Researcher: The site on this target, an FCD domain-containing protein from Actinomycetes, mixes charged and polar side chains with methionines and leucines. How does an antibody Fv cover such a surface while repaying the polar groups for the water they lose?

The target sequence is: MGWADHYRRRDALDAVLSDARRDPSAPLIVDPDVFGSLHELLLALDHRWQNKLTARMESARLDGHMDEDRVTAELAAEEPVLRAVLDAHLSLGSYRTVGMTP

The starting Fv is: VH: QVQLVQSGAEVKKPGASVKVSCKASGYTFTISMMNWVRQAPGQGLEWIGWILFNNGATKYNEKFKGRVTMTRDTSISTAYMELSRLRSDDTAVYYCATLFFRGANGKSYWGQGTLVTVSS VL: DIQMTQSPSSLSASVGDRVTITCKASQNIKDYLAWFQQKPGKAPKALIYSASNLQSGVPSRFSGSGSGTDFTLTISSLQPEDFATYYCQQKLNGPDTFGQGTKLEIK

Predicted complex (target, then binder):
């Protein structure tokens, strides 16, 4: 993936989140030039969450007081739209996203 | 359902090593970290350490330093804990636990436990 | 290492009672304290994080309080399913030390 493709995917994710701000549970708009499916978009959003969470855990570890519950709660407060979109579209009761990676 | 499935019970002699696995099933994404905790028969909980899945960074209880190694395989969402130079007082149920899987609510998931018995 | 001392080591109570369990840290741990419940033969279950925040799915009769060195877990109206051993854990510094546990028995 080149520099142009990387920025296009990042900008597309930002646009999805900006668009979802009013109603995170509404159908997401999937840019077919960037993502092949809703599943791929949701994987990308989840990877963004996990990358941010891991970075915060590592920072807390280096500070000597890593508490995974606290770090998670702080990230959710900082990224409420991302968390809400993921909760609405990747619910634990919907095994389509959980089971689609075999 | 999201669950952590641990490897089966082990019987070891003093001086041996044991490697316990903990696989996250029902996940489609990388788990962020894994804690390891043990409990000797009739005793309380003892924290062993944790590992971050992204970069493999670890933090170990100093009690186990030099005898414990934690690793992970992100491609199969599995964490491993290896304890070497086993002693009889290492007899315990070993648990893996991850705090965070998908939600801001921080739901905690624990494995079923792996009994490791060290006897001569 | 930060020592975590729980009191009492065990207690007996009746259904409906208000139960209080304490945890004392050997050093200031701010509010970096978690509480766990464990029933015989089962893995522990997280109840409280950051001293006072209830984990998802935990009944509202459970609450936590305290900061610094003195912490309390309270069950406002004991239910039959609350019969278990309870542990505190500090997550501020050094090894993430557990308390020795408090066994709650039904009278």
């Amino acid at each position: 993936m080149g520099w142009a493709d990387h920025y296009r995917r990042r900008d597309a994710l930002d646009a999805v989140l900006s668009d979802a701000r009013r109603d995170p549970s509404a159908p997401l708009i999937v840019d077919p030039d960037v993502f092949g499916s809703l599943h791929e978009l949701l994987l990308a959003l989840d990877h963004r969450w996990q990358n941010k969470l891991t970075a915060r855990m590592e920072s807390a570890r280096l500070d000597g007081h890593m508490d995974e519950d606290r770090v998670t709660a702080e990230l959710a407060a900082e990224e409420p739209v991302l968390r809400a979109v993921l909760d609405a579209h990747l619910s634990l009761g919907s095994y389509r996203t959980v089971g689609m990676t075999p | 359902q999201v669950q952590l499935v641990q490897s089966g019970a082990e019987v070891k002699k003093p001086g041996a090593s044991v490697k316990v696995s903990c696989k996250a099933s029902g996940y489609t994404f990388t788990i962020s970290m894994m804690n390891w905790v043990r409990q000797a028969p009739g005793q309380g909980l003892e924290w062993i350490g944790w590992i971050l899945f992204n970069n493999g960074a670890t933090k170990y209880n100093e009690k186990f330093k030099g005898r414990v190694t934690m690793t992970r395989d992100t491609s199969i969402s599995t964490a491993y804990m290896e304890l070497s130079r086993l002693r009889s007082d290492d007899t315990a149920v070993y648990y893996c636990a991850t705090l965070f899987f998908r939600g801001a609510n921080g739901k905690s998931y624990w494995g079923q436990g792996t009994l490791v018995t060290v006897s001569s | 290492d930060i020592q975590m001392t729980q009191s009492p080591s065990s207690l007996s109570a009746s259904v409906g009672d208000r139960v209080t369990i304490t945890c004392k840290a050997s050093q200031n741990i701010k509010d970096y304290l978690a509480w766990f419940q464990q029933k015989p033969g089962k893995a522990p279950k997280a109840l409280i994080y950051s001293a006072s925040n209830l984990q998802s799915g935990v009944p509202s009769r459970f609450s936590g309080s305290g900061s610094g060195t003195d912490f309390t877990l309270t069950i406002s109206s004991l239910q039959p399913e609350d019969f278990a051993t309870y542990y505190c854990q500090q997550k501020l510094n050094g090894p993430d030390t557990f308390g020795q546990g408090t066994k709650l028995e039904i009278k």

Modeller: Every structure and binding effect here is computed, not measured. H: and L: mark the binder's heavy and light chains, each numbered sequentially, and residues without a prefix belong to the target.

Researcher: What does H:F101P, in CDR-H3, do to the starting design?

Modeller: It ranks lower and is dropped. H:Phe101 only grazes Gln50, and the proline design cannot be placed reliably, so the contacts do not explain the loss.

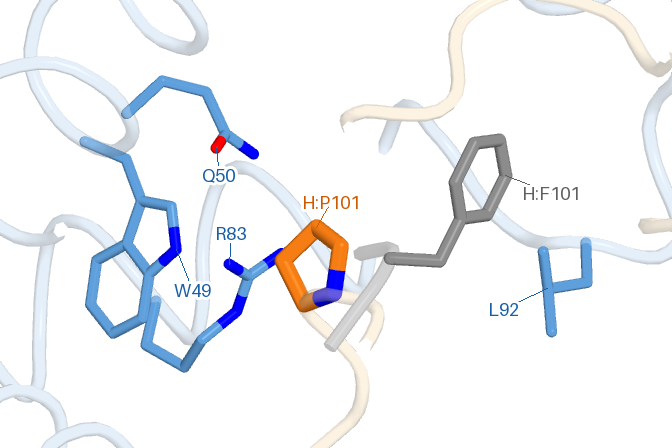
H:F101P is overlaid on the earlier pose near Trp49, Gln50, Arg83 and Leu92, with the old side chain gray, the new one orange and target residues blue. Throughout, dashed lines are the polar contacts of just the one model drawn; only those that persist from model to model count as bonds in the text.

Researcher: What about H:T28W with H:S32Q, both in CDR-H1?

Modeller: The pair is predicted to stabilize the complex greatly and becomes the running best. H:Ser32 hydrogen-bonds to Gln50 and rests against Met57. The longer H:Gln32 bonds to Thr54 and to both the side chain and backbone of Gln50, while lying against Leu53 and Thr54. Its amide can donate and accept hydrogen bonds, which plausibly suits this polar helix face.

H:Trp28 merely brushes Arg96 and Val98, as the threonine does Thr97. Elsewhere, H:Tyr27 gains contact with Arg96 and H:Leu52 with Met66. The glutamine looks more involved, but the two effects cannot be separated.

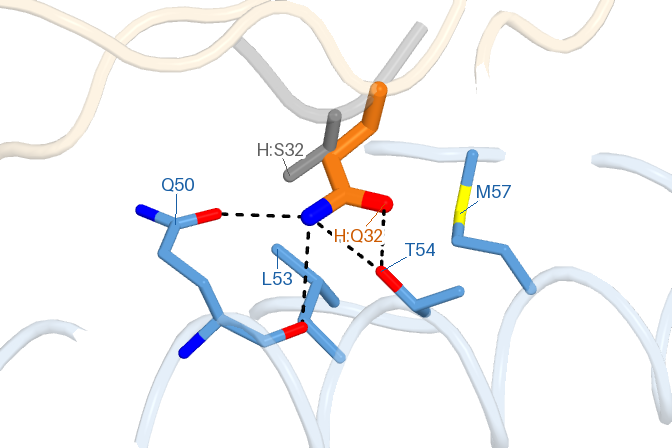
H:S32Q is shown with Gln50, Leu53, Thr54 and Met57.

Researcher: How does a design with H:W28Y, H:L99H, L:Y32E and L:Y49I fare?

Modeller: It ranks far lower, so none is kept. In the running best, H:Leu99 of CDR-H3 sits against Glu68, Asp69 and Thr72. L:Tyr32 of CDR-L1 covers His65, Asp67 and Arg70, and framework L:Tyr49 meets Asp69 and Ala73. The new design has no dependable pose. A glutamate near Asp67 could be repelled, but any of the mutations may contribute.

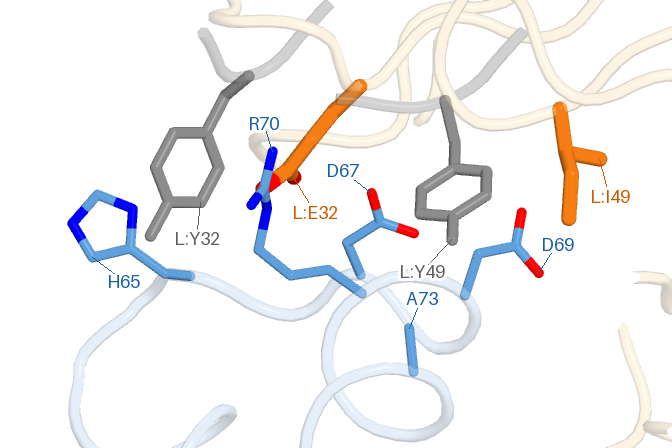
L:Y32E and L:Y49I appear with His65, Asp67, Asp69, Arg70 and Ala73.

Researcher: And L:Q55R in CDR-L2 with L:K91S in CDR-L3?

Modeller: The predicted effect is strongly negative, and the running best stands. Beforehand, L:Gln55 hydrogen-bonds to Asp69 and L:Lys91 forms a salt bridge with Asp67. Where the new side chains sit is uncertain. Serine lacks the charge for that bridge, a plausible cost, though the bulkier arginine might also fit poorly.

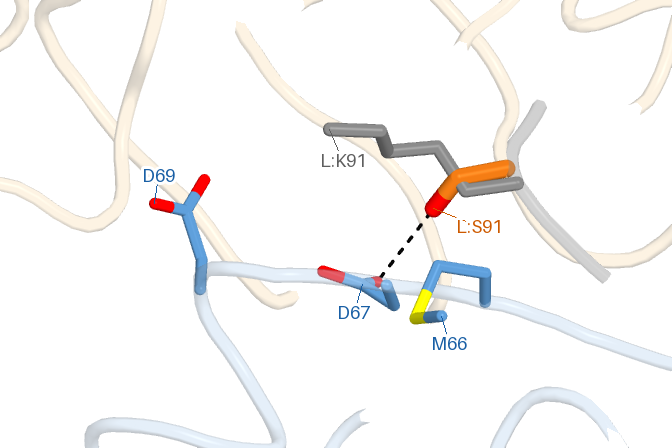
L:K91S is drawn beside Met66, Asp67 and Asp69.

Researcher: What does H:F101P do now that H:Trp28 and H:Gln32 are present?

Modeller: Here it ranks higher and is carried forward. In this background H:Phe101 leans on Arg83, whereas the proline nestles against Trp49 and Thr72, although H:Gln32 loses its close packing with Thr54. Proline's compact ring restricts the backbone, and the altered CDR-H1 may seat the Fv so that this shape fits. The same mutation can thus have opposite effects in different backgrounds.

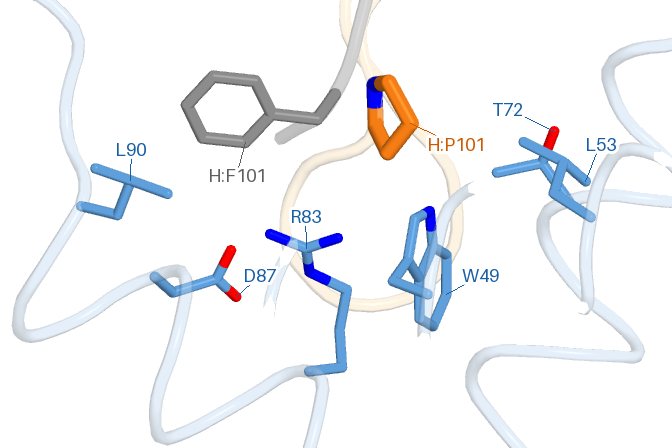
H:F101P is shown among Trp49, Leu53, Thr72, Arg83, Asp87 and Leu90.

Researcher: What comes of combining H:T30R, H:R102G, H:Y109K and L:D96R?

Modeller: Together they are predicted to stabilize the complex, and all join the running best. H:Arg30 keeps the threonine's contact with Gln50 and adds hydrogen bonds to Asn51 and Thr54. In CDR-L3, L:Asp96 hardly reaches Met66, but L:Arg96 bonds to its backbone and forms a salt bridge with Glu68. Reversing the charge probably suits this acidic stretch, where H:Asn35 and L:Lys91 also pick up bonds to Glu68.

In CDR-H3, H:Gly102 is as marginal as the arginine it replaces, and neither H:Tyr109 nor H:Lys109 makes lasting contact. H:Gln32 regains its packing with Thr54, while H:Leu99 loses Thr72 and H:Pro101 loses Trp49 and Thr72. The credit belongs to the set.

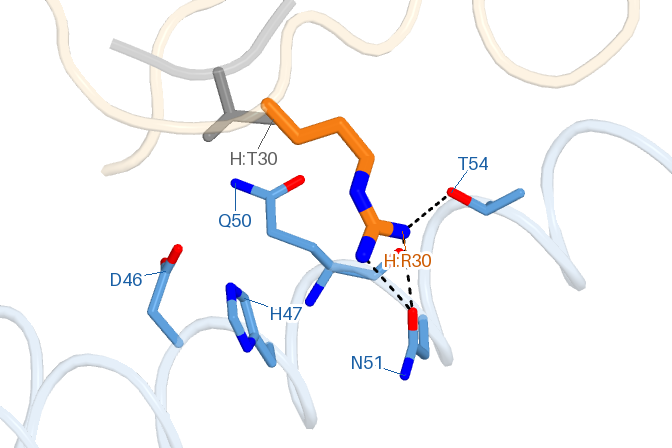
H:T30R appears with Asp46, His47, Gln50, Asn51 and Thr54.

Researcher: Suppose H:R30T, H:Q32S, H:P101F and H:G102R restore the starting residues at those positions.

Modeller: That is predicted to destabilize the complex severely, and it is discarded. H:Thr30 bonds to Gln50 through its own backbone but lacks the arginine's bonds to Asn51 and Thr54. H:Ser32 retains only the Met57 contact. H:Phe101 touches more than the proline does, reaching Trp49, Thr72 and Arg83, and H:Arg102 stays peripheral. Elsewhere, H:Asn105 loses its bond to Asp69. The result fits an important role for the CDR-H1 hydrogen bonds without isolating it.

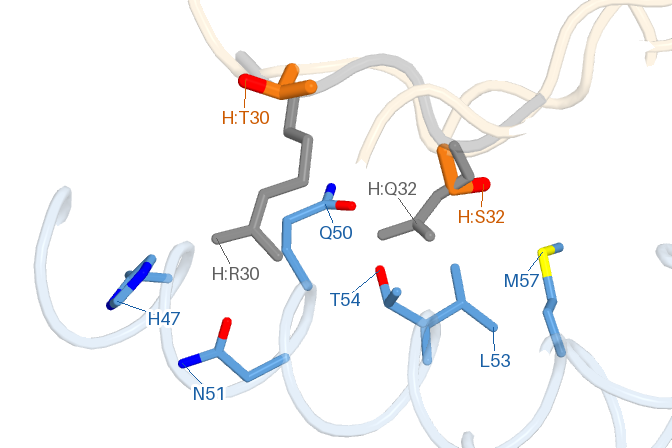
H:Q32S and H:R30T are drawn with His47, Gln50, Asn51, Leu53, Thr54 and Met57.

Researcher: What about H:Y27L alone, in CDR-H1?

Modeller: It ranks about level and is not adopted. The tyrosine only skims Gln50 and Leu92, and the leucine makes no persistent contact. H:Phe29 loses Asp46 and Leu90, and H:Arg30 its bond to Thr54, suggesting some slack in these interactions.

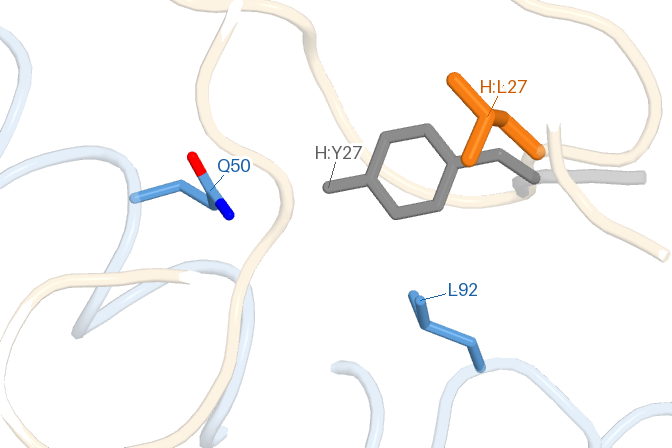
H:Y27L is shown near Gln50 and Leu92.

Researcher: How do H:G26Y, H:N55K, H:N105L and L:Y32Q do together?

Modeller: Their predicted effect is negative, so the running best is unchanged. H:Tyr26 reaches Arg96, where the glycine only grazes Gly93. However, H:Lys55 in CDR-H2 gives up the asparagine's hydrogen bond to Glu58, so an opposite charge does not guarantee a salt bridge. H:Leu105 trades a bond to Asp69 and contact with Ala73 for contact with Ala76. L:Gln32 loses His65 and scarcely meets Asp67 and Arg70. The lost hydrogen bonds may outweigh the new packing.

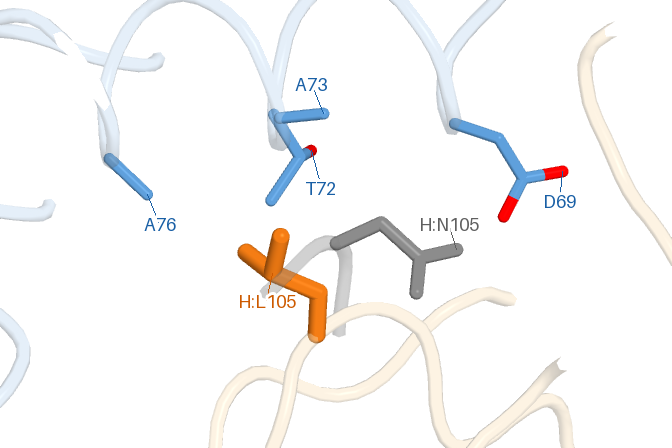
H:N105L appears beside Asp69, Thr72, Ala73 and Ala76.

Researcher: And the heavy-chain set H:Y27W, H:F29D, H:G102D and H:A104L?

Modeller: This design ranks lower and is set aside. H:Trp27 finds Tyr95, but H:Asp29 abandons the phenylalanine's contacts with Leu43, Asp46 and Leu90. H:Asp102 and H:Leu104 touch the target only lightly, like their predecessors, and the bonds from H:Arg30 to Thr54 and H:Asn105 to Asp69 disappear. Repulsion of the new aspartates by Asp46 and Asp87 is one possible cause.

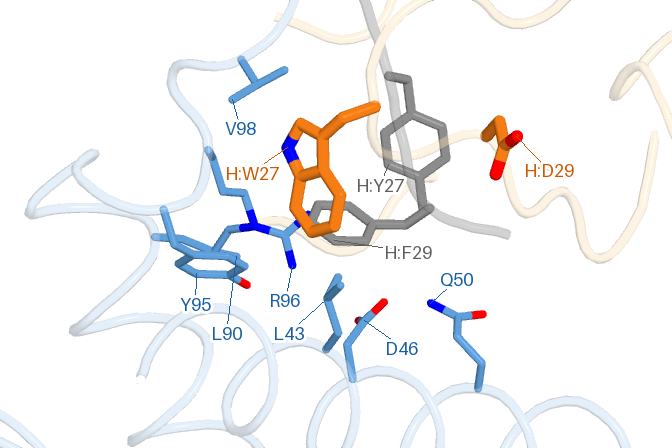
H:F29D and H:Y27W are shown with Leu43, Asp46, Gln50, Leu90, Tyr95, Arg96 and Val98.

Researcher: What happens with H:G102D, L:S50D, L:K91S and L:L92I?

Modeller: They are predicted to destabilize the complex greatly, and none is retained. In the running best, L:Lys91 forms salt bridges with Asp67, Glu68 and Asp69, L:Ser50 bonds to Arg70, and L:Leu92 holds His65. No trustworthy arrangement emerges for the new design. Removing the lysine while adding acids probably suits this surface badly. Both designs containing L:K91S fall far, though neither tests it alone.

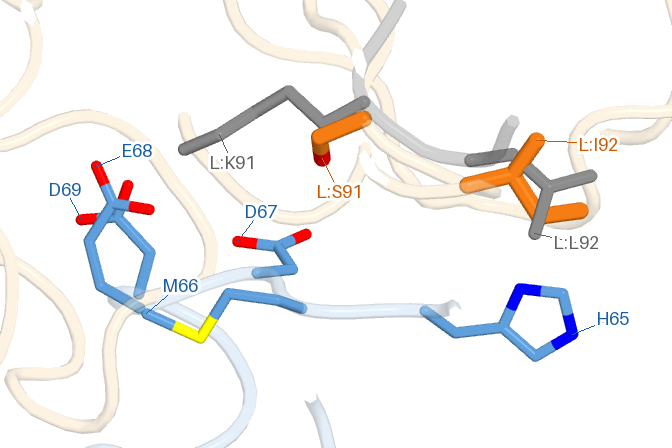
L:K91S and L:L92I are overlaid on the earlier pose beside His65, Met66, Asp67, Glu68 and Asp69.

Researcher: What of H:L99Y in CDR-H3 with L:N93Q in CDR-L3?

Modeller: The pair ranks lower and is not kept. H:Tyr99 preserves the leucine's contacts with Glu68 and Asp69 and adds Thr72, while L:Gln93 loses faint contacts with Gly64 and His65. Farther off, H:Val2 parts from Leu92, H:Phe29 from Leu90 and H:Asn105 from Asp69. The larger ring may shift the Fv, gaining locally at a cost elsewhere.

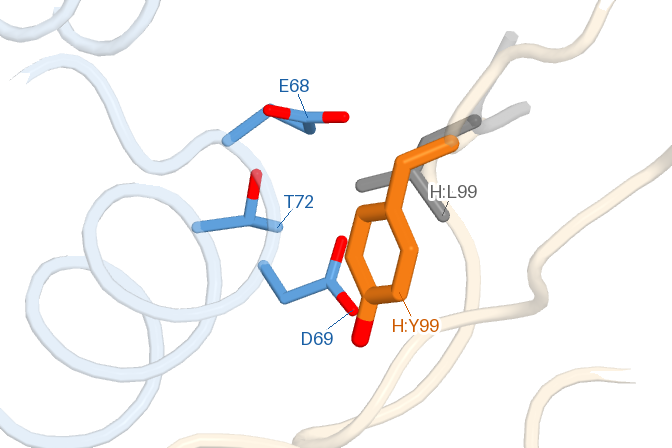
H:L99Y is drawn with Glu68, Asp69 and Thr72.

Researcher: How does H:F29S fare by itself?

Modeller: The predicted effect is roughly neutral, and the phenylalanine stays. Serine replaces the ring's packing against Leu43, Asp46 and Leu90 with a hydrogen bond to Asp46. H:Trp28 also gains a bond to the Ser91 backbone and contact with Gly93, which may compensate. Losing the ring therefore seems insufficient to explain the earlier design containing H:F29D.

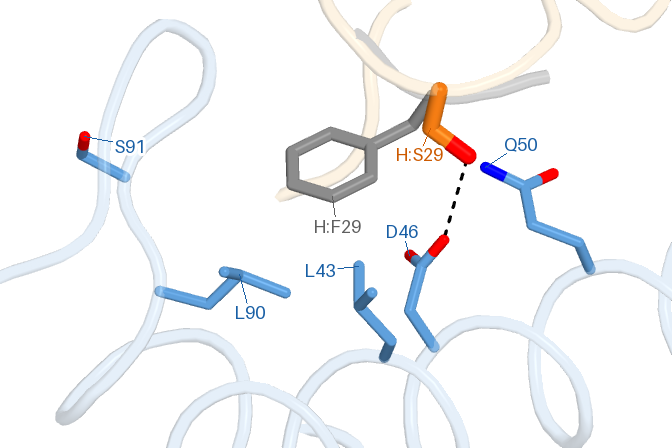
H:F29S appears with Leu43, Asp46, Gln50, Leu90 and Ser91.

Researcher: And L:Y32L alone?

Modeller: The ranking hardly moves, and the tyrosine is retained. Its ring covers His65, Asp67 and Arg70, whereas leucine just brushes the latter two. L:Ser50 also loses Arg70, and L:Leu92 loses His65. The contacts do not explain why this costs so little, but it cautions against blaming the designs containing L:Y32E or L:Y32Q on the missing ring.

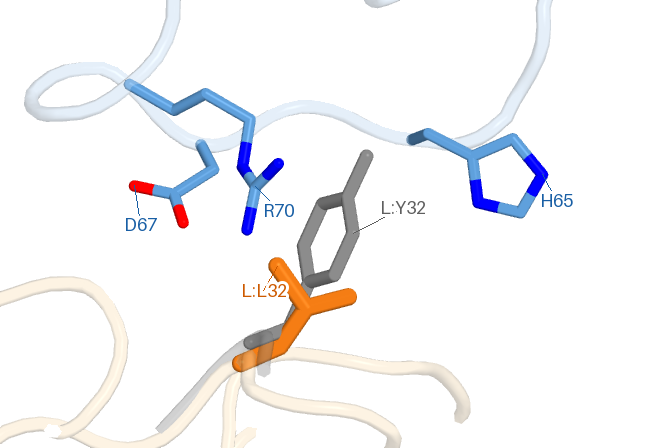
L:Y32L is shown beside His65, Asp67 and Arg70.

Researcher: What about L:S50T in CDR-L2 with L:L92I in CDR-L3?

Modeller: Predicted stability is about the same, so the running best remains. L:Thr50 rests against Arg70 instead of hydrogen-bonding to it. L:Ile92 loses the leucine's packing and backbone bond with His65 and only grazes Gly64, while L:Tyr49 loses Ala73. These contacts appear dispensable, making L:L92I a less likely cause of the earlier large drop.

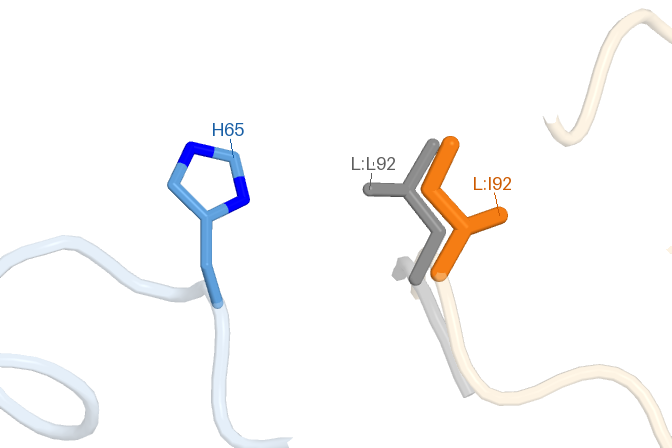
L:L92I is drawn next to His65.

Researcher: Which design is best overall?

Modeller: The one carrying H:T28W, H:T30R, H:S32Q, H:F101P, H:R102G, H:Y109K and L:D96R. It ranks far higher than the start, and its interface is predicted with confidence.

Its sequence is: VH: QVQLVQSGAEVKKPGASVKVSCKASGYWFRIQMMNWVRQAPGQGLEWIGWILFNNGATKYNEKFKGRVTMTRDTSISTAYMELSRLRSDDTAVYYCATLFPGGANGKSKWGQGTLVTVSS VL: DIQMTQSPSSLSASVGDRVTITCKASQNIKDYLAWFQQKPGKAPKALIYSASNLQSGVPSRFSGSGSGTDFTLTISSLQPEDFATYYCQQKLNGPRTFGQGTKLEIK

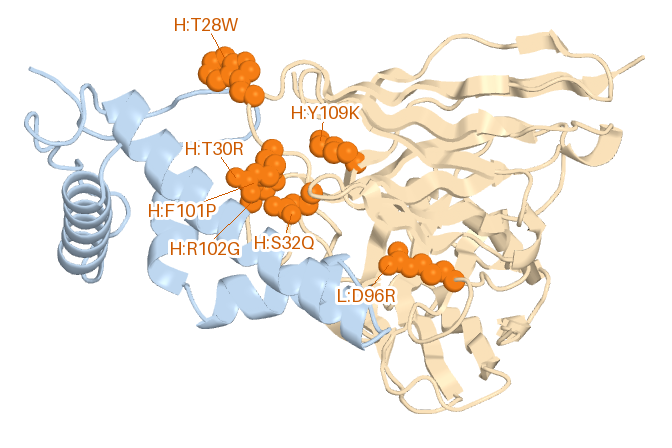
The whole final complex has the target in pale blue and the binder in pale orange, with side chains that differ from the start as orange spheres.

Researcher: What does this target want from a binder?

Modeller: The predictions favor long hydrogen-bonding side chains, H:Arg30 and H:Gln32, against the helix face bearing Gln50, Asn51 and Thr54. They also favor positive charges, L:Lys91 and L:Arg96, at the acidic run from Asp67 to Asp69. Around these, the preferred design keeps aliphatic H:Leu99 and the small amides H:Asn55 and H:Asn105, bonded to Glu58 and Asp69 respectively. All of that is inferred from grouped mutations. H:Pro101 is favored as a single change, but only with the altered CDR-H1.

There is room for leucine in place of H:Tyr27 or L:Tyr32, serine in place of H:Phe29, and conservative changes at L:Ser50 and L:Leu92. The predictions argue against removing the charge of L:Lys91, placing acids near the target's carboxylates, swapping H:Leu99 for a ring, or shortening the side chains that reach the polar helix.